User: Which surface of recombination protein uvsY does this 80-residue minibinder cover?

Target: MRLEDLQEELKKDVFIDSTKLQYEAANNVMLYSKWLNKHSSIKKEMLRIEAQKKVALKARLDYYSGRGDGDEFSMDRYEKSEMKTVLSADKDVLKVDTSLQYWGILLDFCSGALDAIKSRGFAIKHIQDMRAFEAGK

Starting binder: GREELRERRGELMLEMKEARLVMKAVKRALRLLREFKAAGNASDEVDEFIAGSEALMAELKRNYAEAEAEYKEVEAALAS

Predicted structure:
């Protein structure tokens, strides 16, 4: 899933054909559901990656504490107070955390898209009300 | 006639709204991407995402400006 694809899809989805407002209002519900599904799918993936981060943190904590299994353990012994700093610089932990941050950008975009589709619904209603007022006044 | 002008005004209001909705979301994503890069996550792929977002923002700003200019002309015609 790429940010560029999401951006292009939203650009297409916000379009309102003012000659078909009843259709556009009904379609707005489907558009919202689509973006909600994207948001939920991304959140699900982020939860999986958060679990991976916990596993990576434990493995690296064991390594730096001299409790490594199957791999080399650190020859340096770190104080408990140093452990947060040492773990925060670990390449394996950083890689997982970097991936998680990127998925967070995708999630934020989907949240913005949900807001955009909600506002689109209000814009459709506003135009419908304006036209009814002008026609029936 | 005046009916056609009112219909065109409504269309232009929607075009400006459509552009602003996407611009708001893209602007947030662009800020987060720049912060992500500044935090040490520089790569060709991140640079491509930033450049793509900037290009989209420029396109949306042009679309908004064109719609706004025509909107002002329609408003002036309706006022006369």
């Amino acid at each position: 899933m790429r940010l560029e694809d999401l951006q292009e899809e939203l650009k297409k989805d916000v379009f309102i054909d003012s000659t078909k407002l009843q259709y556009e209002a009904a379609n707005n519900v489907m558009l919202y559901s689509k973006w909600l599904n994207k948001h939920s799918s991304i959140k699900k993936e982020m939860l999986r990656i958060e679990a991976q981060k916990k596993v990576a943190l434990k493995a690296r904590l064991d390594y730096y504490s001299g409790r490594g299994d199957g791999d080399e353990f650190s020859m340096d012994r770190y104080e408990k107070s140093e452990m947060k700093t040492v773990l925060s610089a670990d390449k394996d932990v950083l890689k997982v955390d970097t991936s998680l941050q990127y998925w967070g950008i995708l999630l934020d975009f989907c949240s913005g898209a949900l807001d955009a589709i909600k506002s689109r619904g209000f814009a459709i209603k506003h135009i419908q009300d304006m036209r009814a007022f002008e026609a029936g006044k | 006639g005046r009916e056609e002008l009112r219909e065109r005004r409504g269309e232009l209001m929607l075009e400006m709204k459509e552009a602003r909705l996407v611009m708001k979301a893209v602007k947030r994503a662009l800020r987060l991407l720049r912060e992500f890069k500044a935090a040490g996550n520089a790569s060709d792929e991140v640079d491509e995402f930033i450049a793509g977002s900037e290009a989209l923002m420029a396109e949306l700003k042009r679309n908004y400006a064109e719609a706004e200019a025509e909107y002002k002309e329609v408003e002036a015609a309706l006022a006369s």

Advisor: It covers a mostly helical face, formed by the target's N-terminal stretch and residues from Thr98 to Glu134. The binder's first helix supplies most contacts, helped by a loop and the second helix. All structures and binding effects here are computed, with none measured. Each mutant is built on and compared with the incumbent, the best design so far.

User: Binder Glu11, in the first helix, only grazes target Ser18. Where does Glu11Asp stand relative to the starting design?

Advisor: Ahead in predicted binding, so it becomes the incumbent. Aspartate hydrogen-bonds to Ser18, probably because the shorter side chain positions its carboxylate better against that target loop.

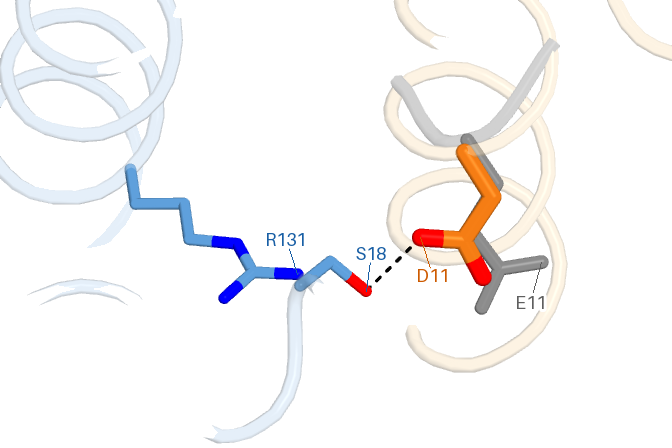
Glu11Asp near target Ser18 and Arg131, with the old side chain gray, the new one orange and target residues blue. Each close-up shows one of several predicted models, with close polar atoms joined by dashes; the text follows the consensus of the predictions, so the two can differ.

User: Glu18, in the binder's first helix, rests against target Val14 and Phe15 and hydrogen-bonds to the Ile16 backbone. Is Glu18Asp a stronger binder or a weaker one?

Advisor: A far weaker one, by prediction. No reliable pose emerges, so its contacts are unknown. Aspartate may be too short to reach that backbone while covering the neighboring side chains.

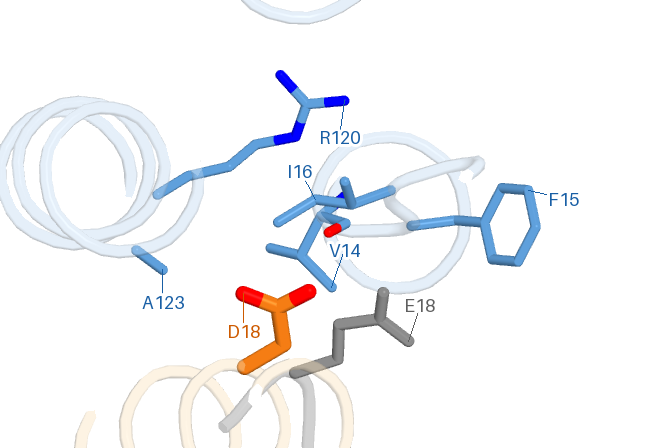
Glu18Asp overlaid on the incumbent's pose, near target Val14, Phe15 and Ile16.

User: Binder Ala25, in the first helix, touches target Phe109. True or false: Ala25Val binds less tightly than the incumbent.

Advisor: False; it is predicted to bind far more tightly, and is carried forward. Valine keeps Phe109 and adds target Leu10 and Gly112, apparently filling a hydrophobic hollow. Binder Arg28 also settles against target Asp108.

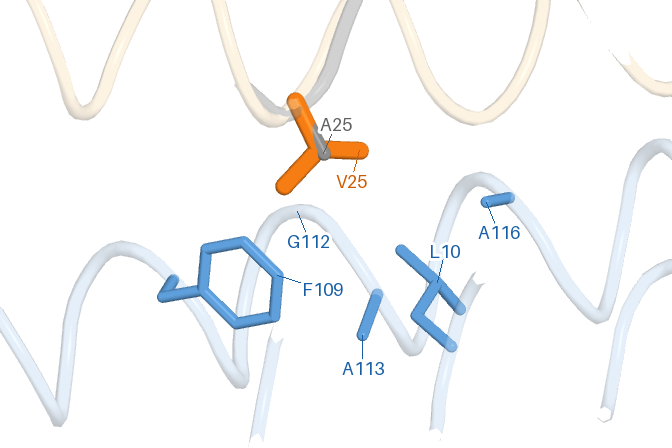
Ala25Val among target Leu10, Phe109 and Gly112.

User: A turn away, binder Leu21 lies against target Val14, Ala116 and Arg120. Does Leu21Ala sacrifice binding strength?

Advisor: Yes, a great deal of predicted strength. Alanine merely brushes Ala116, probably leaving bare a surface that leucine buries. Some contacts shift elsewhere too.

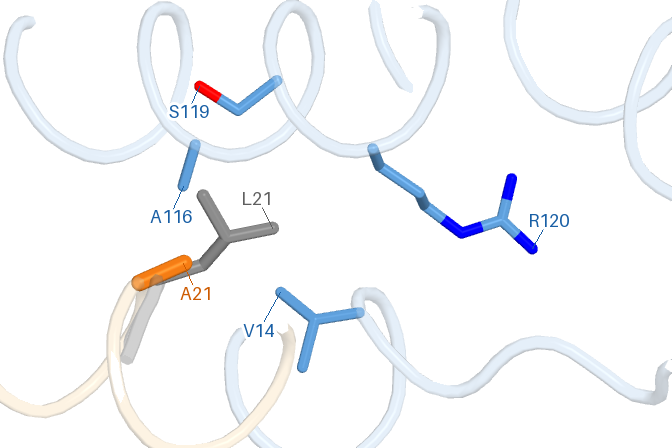
Leu21Ala beside target Val14, Ala116 and Arg120.

User: Binder Val25 now meets target Leu10, Phe109 and Gly112. Where does Val25Ile stand?

Advisor: Far behind the incumbent in the predictions. Isoleucine retains Phe109 and Gly112 but loses Leu10, suggesting that the hollow cannot comfortably seat an extra carbon.

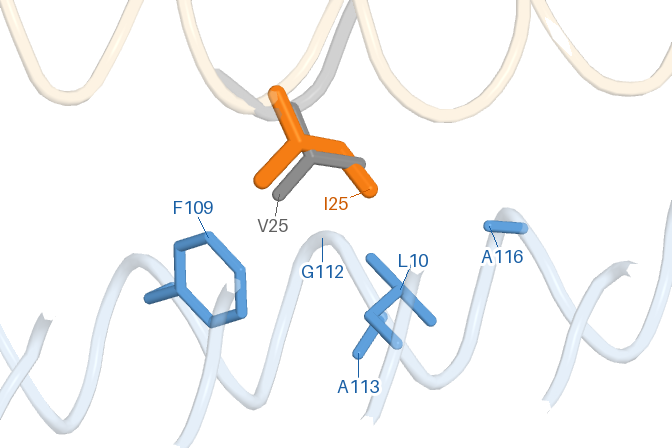
Val25Ile among target Leu10, Phe109 and Gly112.

User: In the second helix, binder Ser53 hydrogen-bonds to target Gln7. Is Ser53His stronger or weaker?

Advisor: Much weaker, as computed. The mutant cannot be placed with confidence; perhaps a ring is too bulky where a small hydroxyl fits.

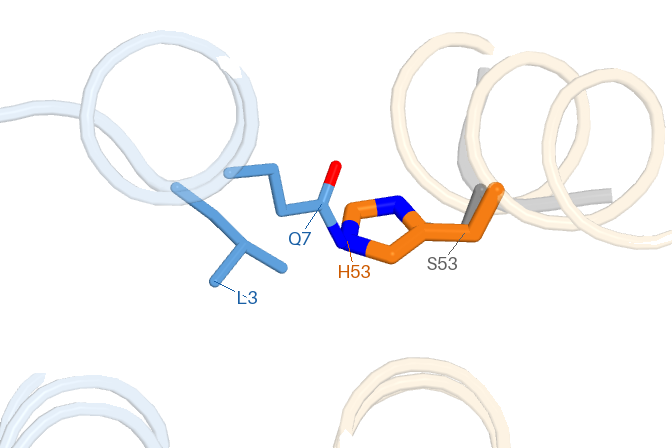
Ser53His overlaid on the incumbent's pose, near target Leu3 and Gln7.

User: Binder Arg28, in the first helix, lies against target Asp108, forming a salt bridge and a hydrogen bond to its backbone. True or false: Arg28Asn binds less tightly.

Advisor: False; predicted binding is roughly equal, and the incumbent stays. Asparagine still hydrogen-bonds to Asp108, so a neutral polar contact may suffice.

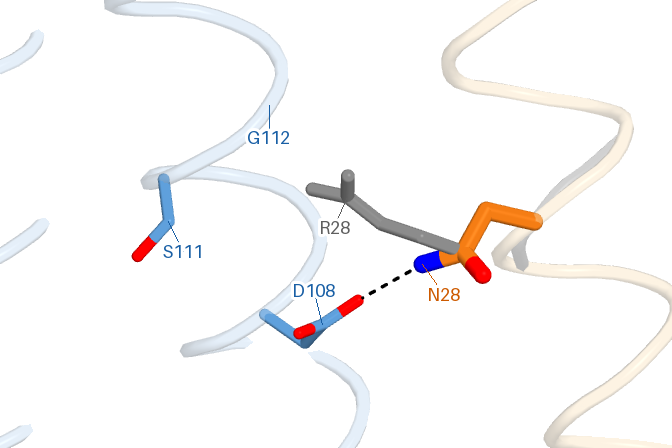
Arg28Asn beside target Asp108, Ser111 and Gly112.

User: Binder Leu56, in the second helix, leans on target Gln7. Does Leu56Tyr cost binding strength?

Advisor: Yes, the predicted loss is large. Tyrosine keeps Gln7 and adds target Lys11, so the contacts do not explain the drop.

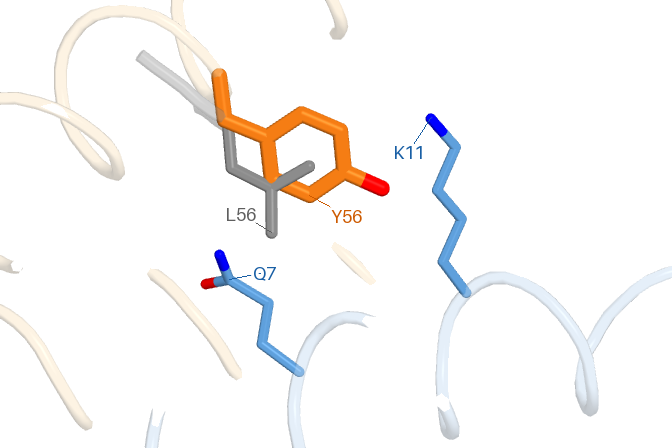
Leu56Tyr beside target Gln7 and Lys11.

User: Binder Gly10, early in the first helix, scarcely reaches target Ile127 and Met130. Where does Gly10Trp stand?

Advisor: Level in modelled binding, so glycine stays. Tryptophan covers both residues, and binder Glu7 gains a salt bridge to target Arg131. However, binder Arg6 and Met13 lose contact with target Glu134 and Met130, respectively, which may cancel the gains.

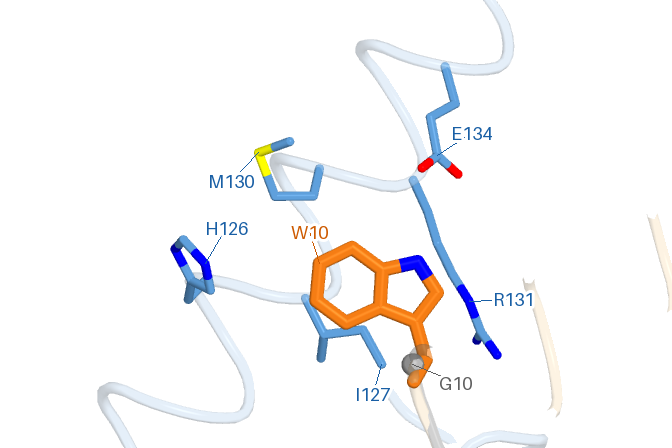
Gly10Trp near target Ile127, Met130 and Arg131.

User: Back at binder Arg28, paired with target Asp108, is Arg28Val stronger or weaker?

Advisor: Weaker, the predictions say. Valine makes no lasting contact with the target. Since asparagine is tolerated, the likely cost is losing a polar partner for Asp108.

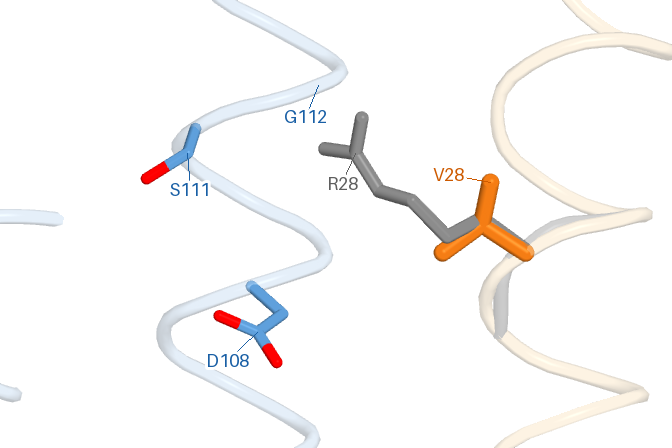
Arg28Val beside target Asp108, Ser111 and Gly112.

User: Binder Glu18 contacts target Val14, Phe15 and the Ile16 backbone. True or false: Glu18Gln binds less tightly.

Advisor: False; computed binding is about the same, and glutamate stays. Glutamine preserves the packing and the hydrogen bond. Set beside aspartate, it suggests that reach matters more than charge.

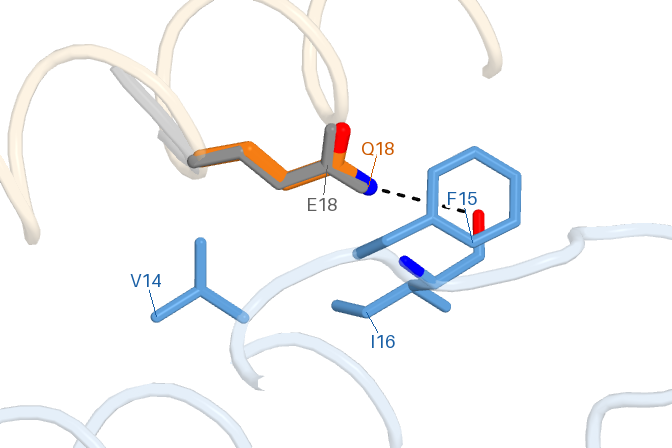
Glu18Gln beside target Val14, Phe15 and Ile16.

User: Binder Phe49, in the second helix, sits against target Arg2, Glu4 and Tyr102. Does Phe49Glu sacrifice strength?

Advisor: No, predicted strength improves, and this mutant becomes the incumbent. Glutamate forms a salt bridge with Arg2 and hydrogen-bonds to the target's Leu3 backbone and to Tyr102, against which it still rests. These gains seem to outweigh the like charge of nearby Glu4.

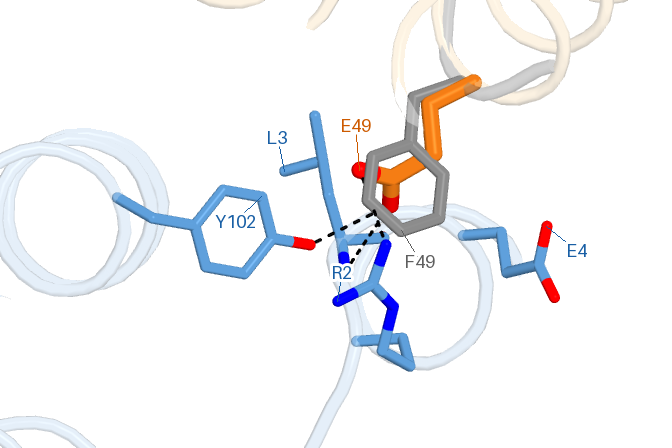
Phe49Glu among target Arg2, Leu3, Glu4 and Tyr102.

User: Binder Arg9, in the first helix, forms a salt bridge with target Glu134. How does Arg9Met compare with the incumbent?

Advisor: They are level in predicted binding, so arginine remains. Methionine finds no stable partner on the target, implying that this bridge contributes little.

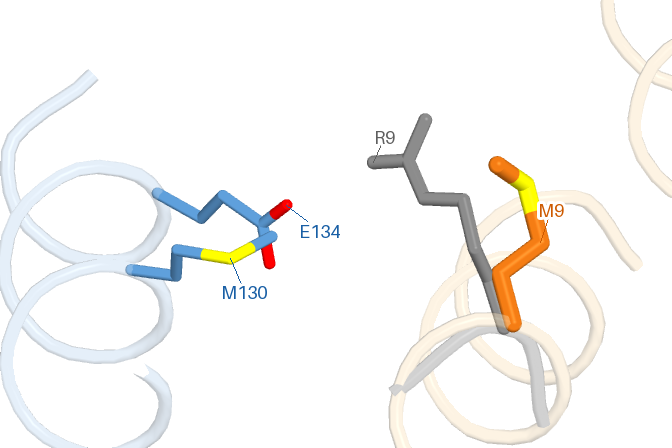
Arg9Met near target Met130 and Glu134.

User: Binder Val25 nestles among target Leu10, Phe109 and Gly112. Which describes Val25His, stronger or weaker?

Advisor: Far weaker, as modelled. The binder adopts a different pose, with histidine against target Leu36. The larger, polar ring probably cannot fit the original hollow.

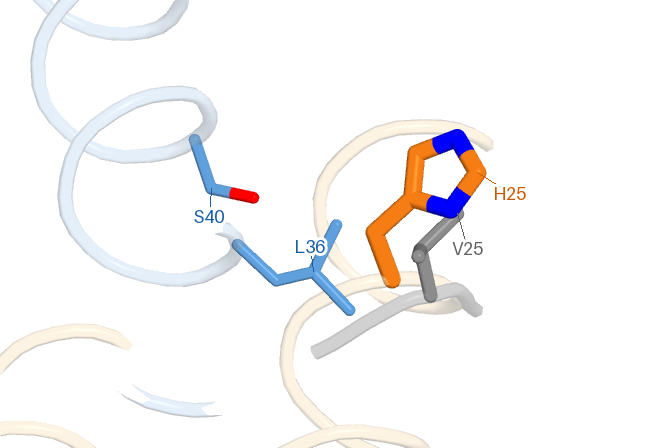
Val25His near target Leu36 and Ser40, with the incumbent overlaid on the mutant's pose.

User: Binder Met13, in the first helix, touches target Met130. True or false: Met13Glu loosens binding.

Advisor: False; expected binding is roughly equal, and methionine stays. Glutamate holds no steady contact, so that packing looks dispensable. Elsewhere, binder Val22 gains target Lys11 while binder Lys17 loses target Ala123.

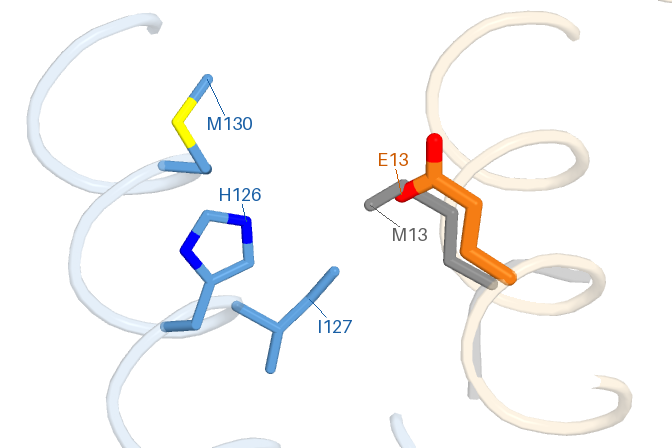
Met13Glu near target His126, Ile127 and Met130.

User: In this incumbent, binder Leu21 lies across target Ala116, Ser119 and Arg120. Does Leu21Glu give up binding strength?

Advisor: Yes, predicted strength falls sharply. The pose changes, and glutamate has no persistent target contact. As with alanine, the likely problem is losing a sizeable hydrophobic side chain.

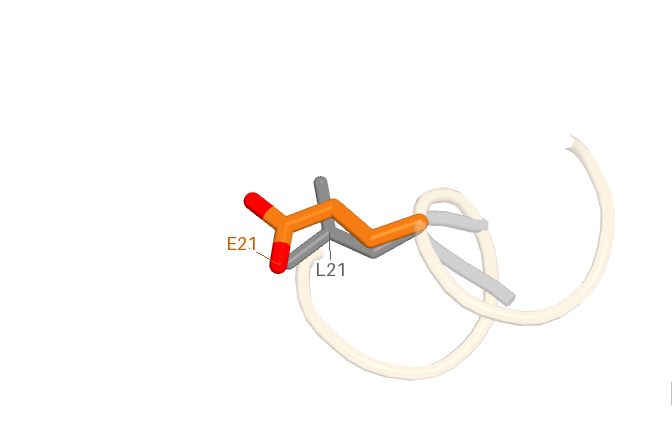
Leu21Glu, with the incumbent overlaid on the mutant's pose.

User: Binder Glu18 still rests on target Val14 and Phe15 and bonds to the Ile16 backbone. Where does Glu18His stand?

Advisor: Level by prediction, leaving the incumbent in place. Histidine keeps the packing and hydrogen-bonds to the target's Lys11 backbone instead, while nearby binder residues pick up contacts. Like glutamine, it appears large enough to do both jobs.

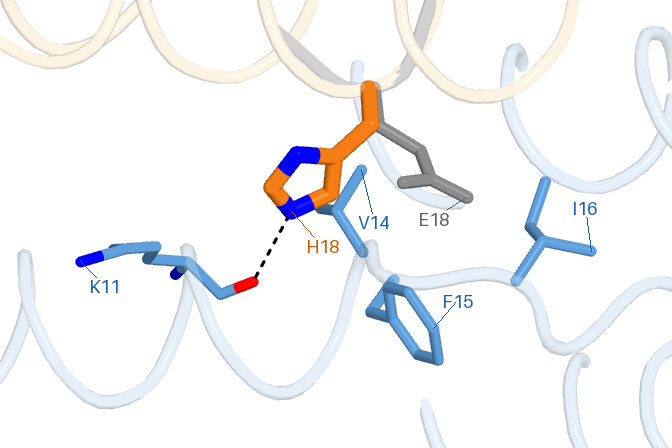
Glu18His beside target Lys11, Val14, Phe15 and Ile16.

User: Binder Val26, in the first helix, touches target Gln7. Is Val26Lys a stronger binder or a weaker one?

Advisor: A far weaker one in the predictions, with no trustworthy pose. A long, charged side chain may be hard to accommodate in valine's space.

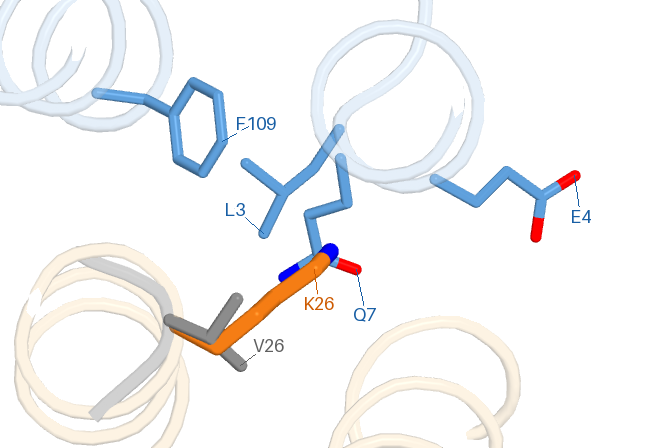
Val26Lys overlaid on the incumbent's pose, near target Leu3, Glu4, Gln7 and Phe109.

User: Which design is best overall?

Advisor: The one carrying the substitutions Glu11Asp, Ala25Val and Phe49Glu. It is predicted to bind far better than the start, with a confidently modelled interface.

Final binder: GREELRERRGDLMLEMKEARLVMKVVKRALRLLREFKAAGNASDEVDEEIAGSEALMAELKRNYAEAEAEYKEVEAALAS

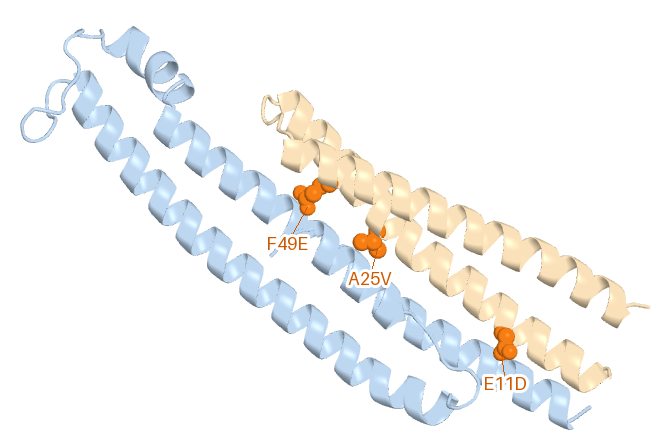
The final complex, with the target pale blue, the binder pale orange and the substituted side chains as orange spheres.

User: What does this target want from a binder?

Advisor: The predictions favor a closely fitted hydrophobic center: binder Val25 against target Leu10, Phe109 and Gly112, and binder Leu21 over target Ala116 and Arg120. Binder Leu14, Leu32, Leu33 and Phe36 extend the packing, though no mutant tests them.

Around that center, they favor well-placed polar groups: binder Asp11 for target Ser18, binder Glu49 for target Arg2 and Tyr102, and arginine or asparagine at binder position 28 for target Asp108. Binder position 18 accepts glutamate, glutamine or histidine, each combining packing with a bond to the target backbone. Positions 9, 10 and 13 tolerate the substitutions tried, without gain.

The predictions argue against shortening binder residues 18 or 21, putting glutamate at 21, going larger than valine at 25, or removing the polar group at 28. They also disfavor lysine at 26, histidine at 53 and tyrosine at 56, all enlargements around target Gln7, where room appears limited.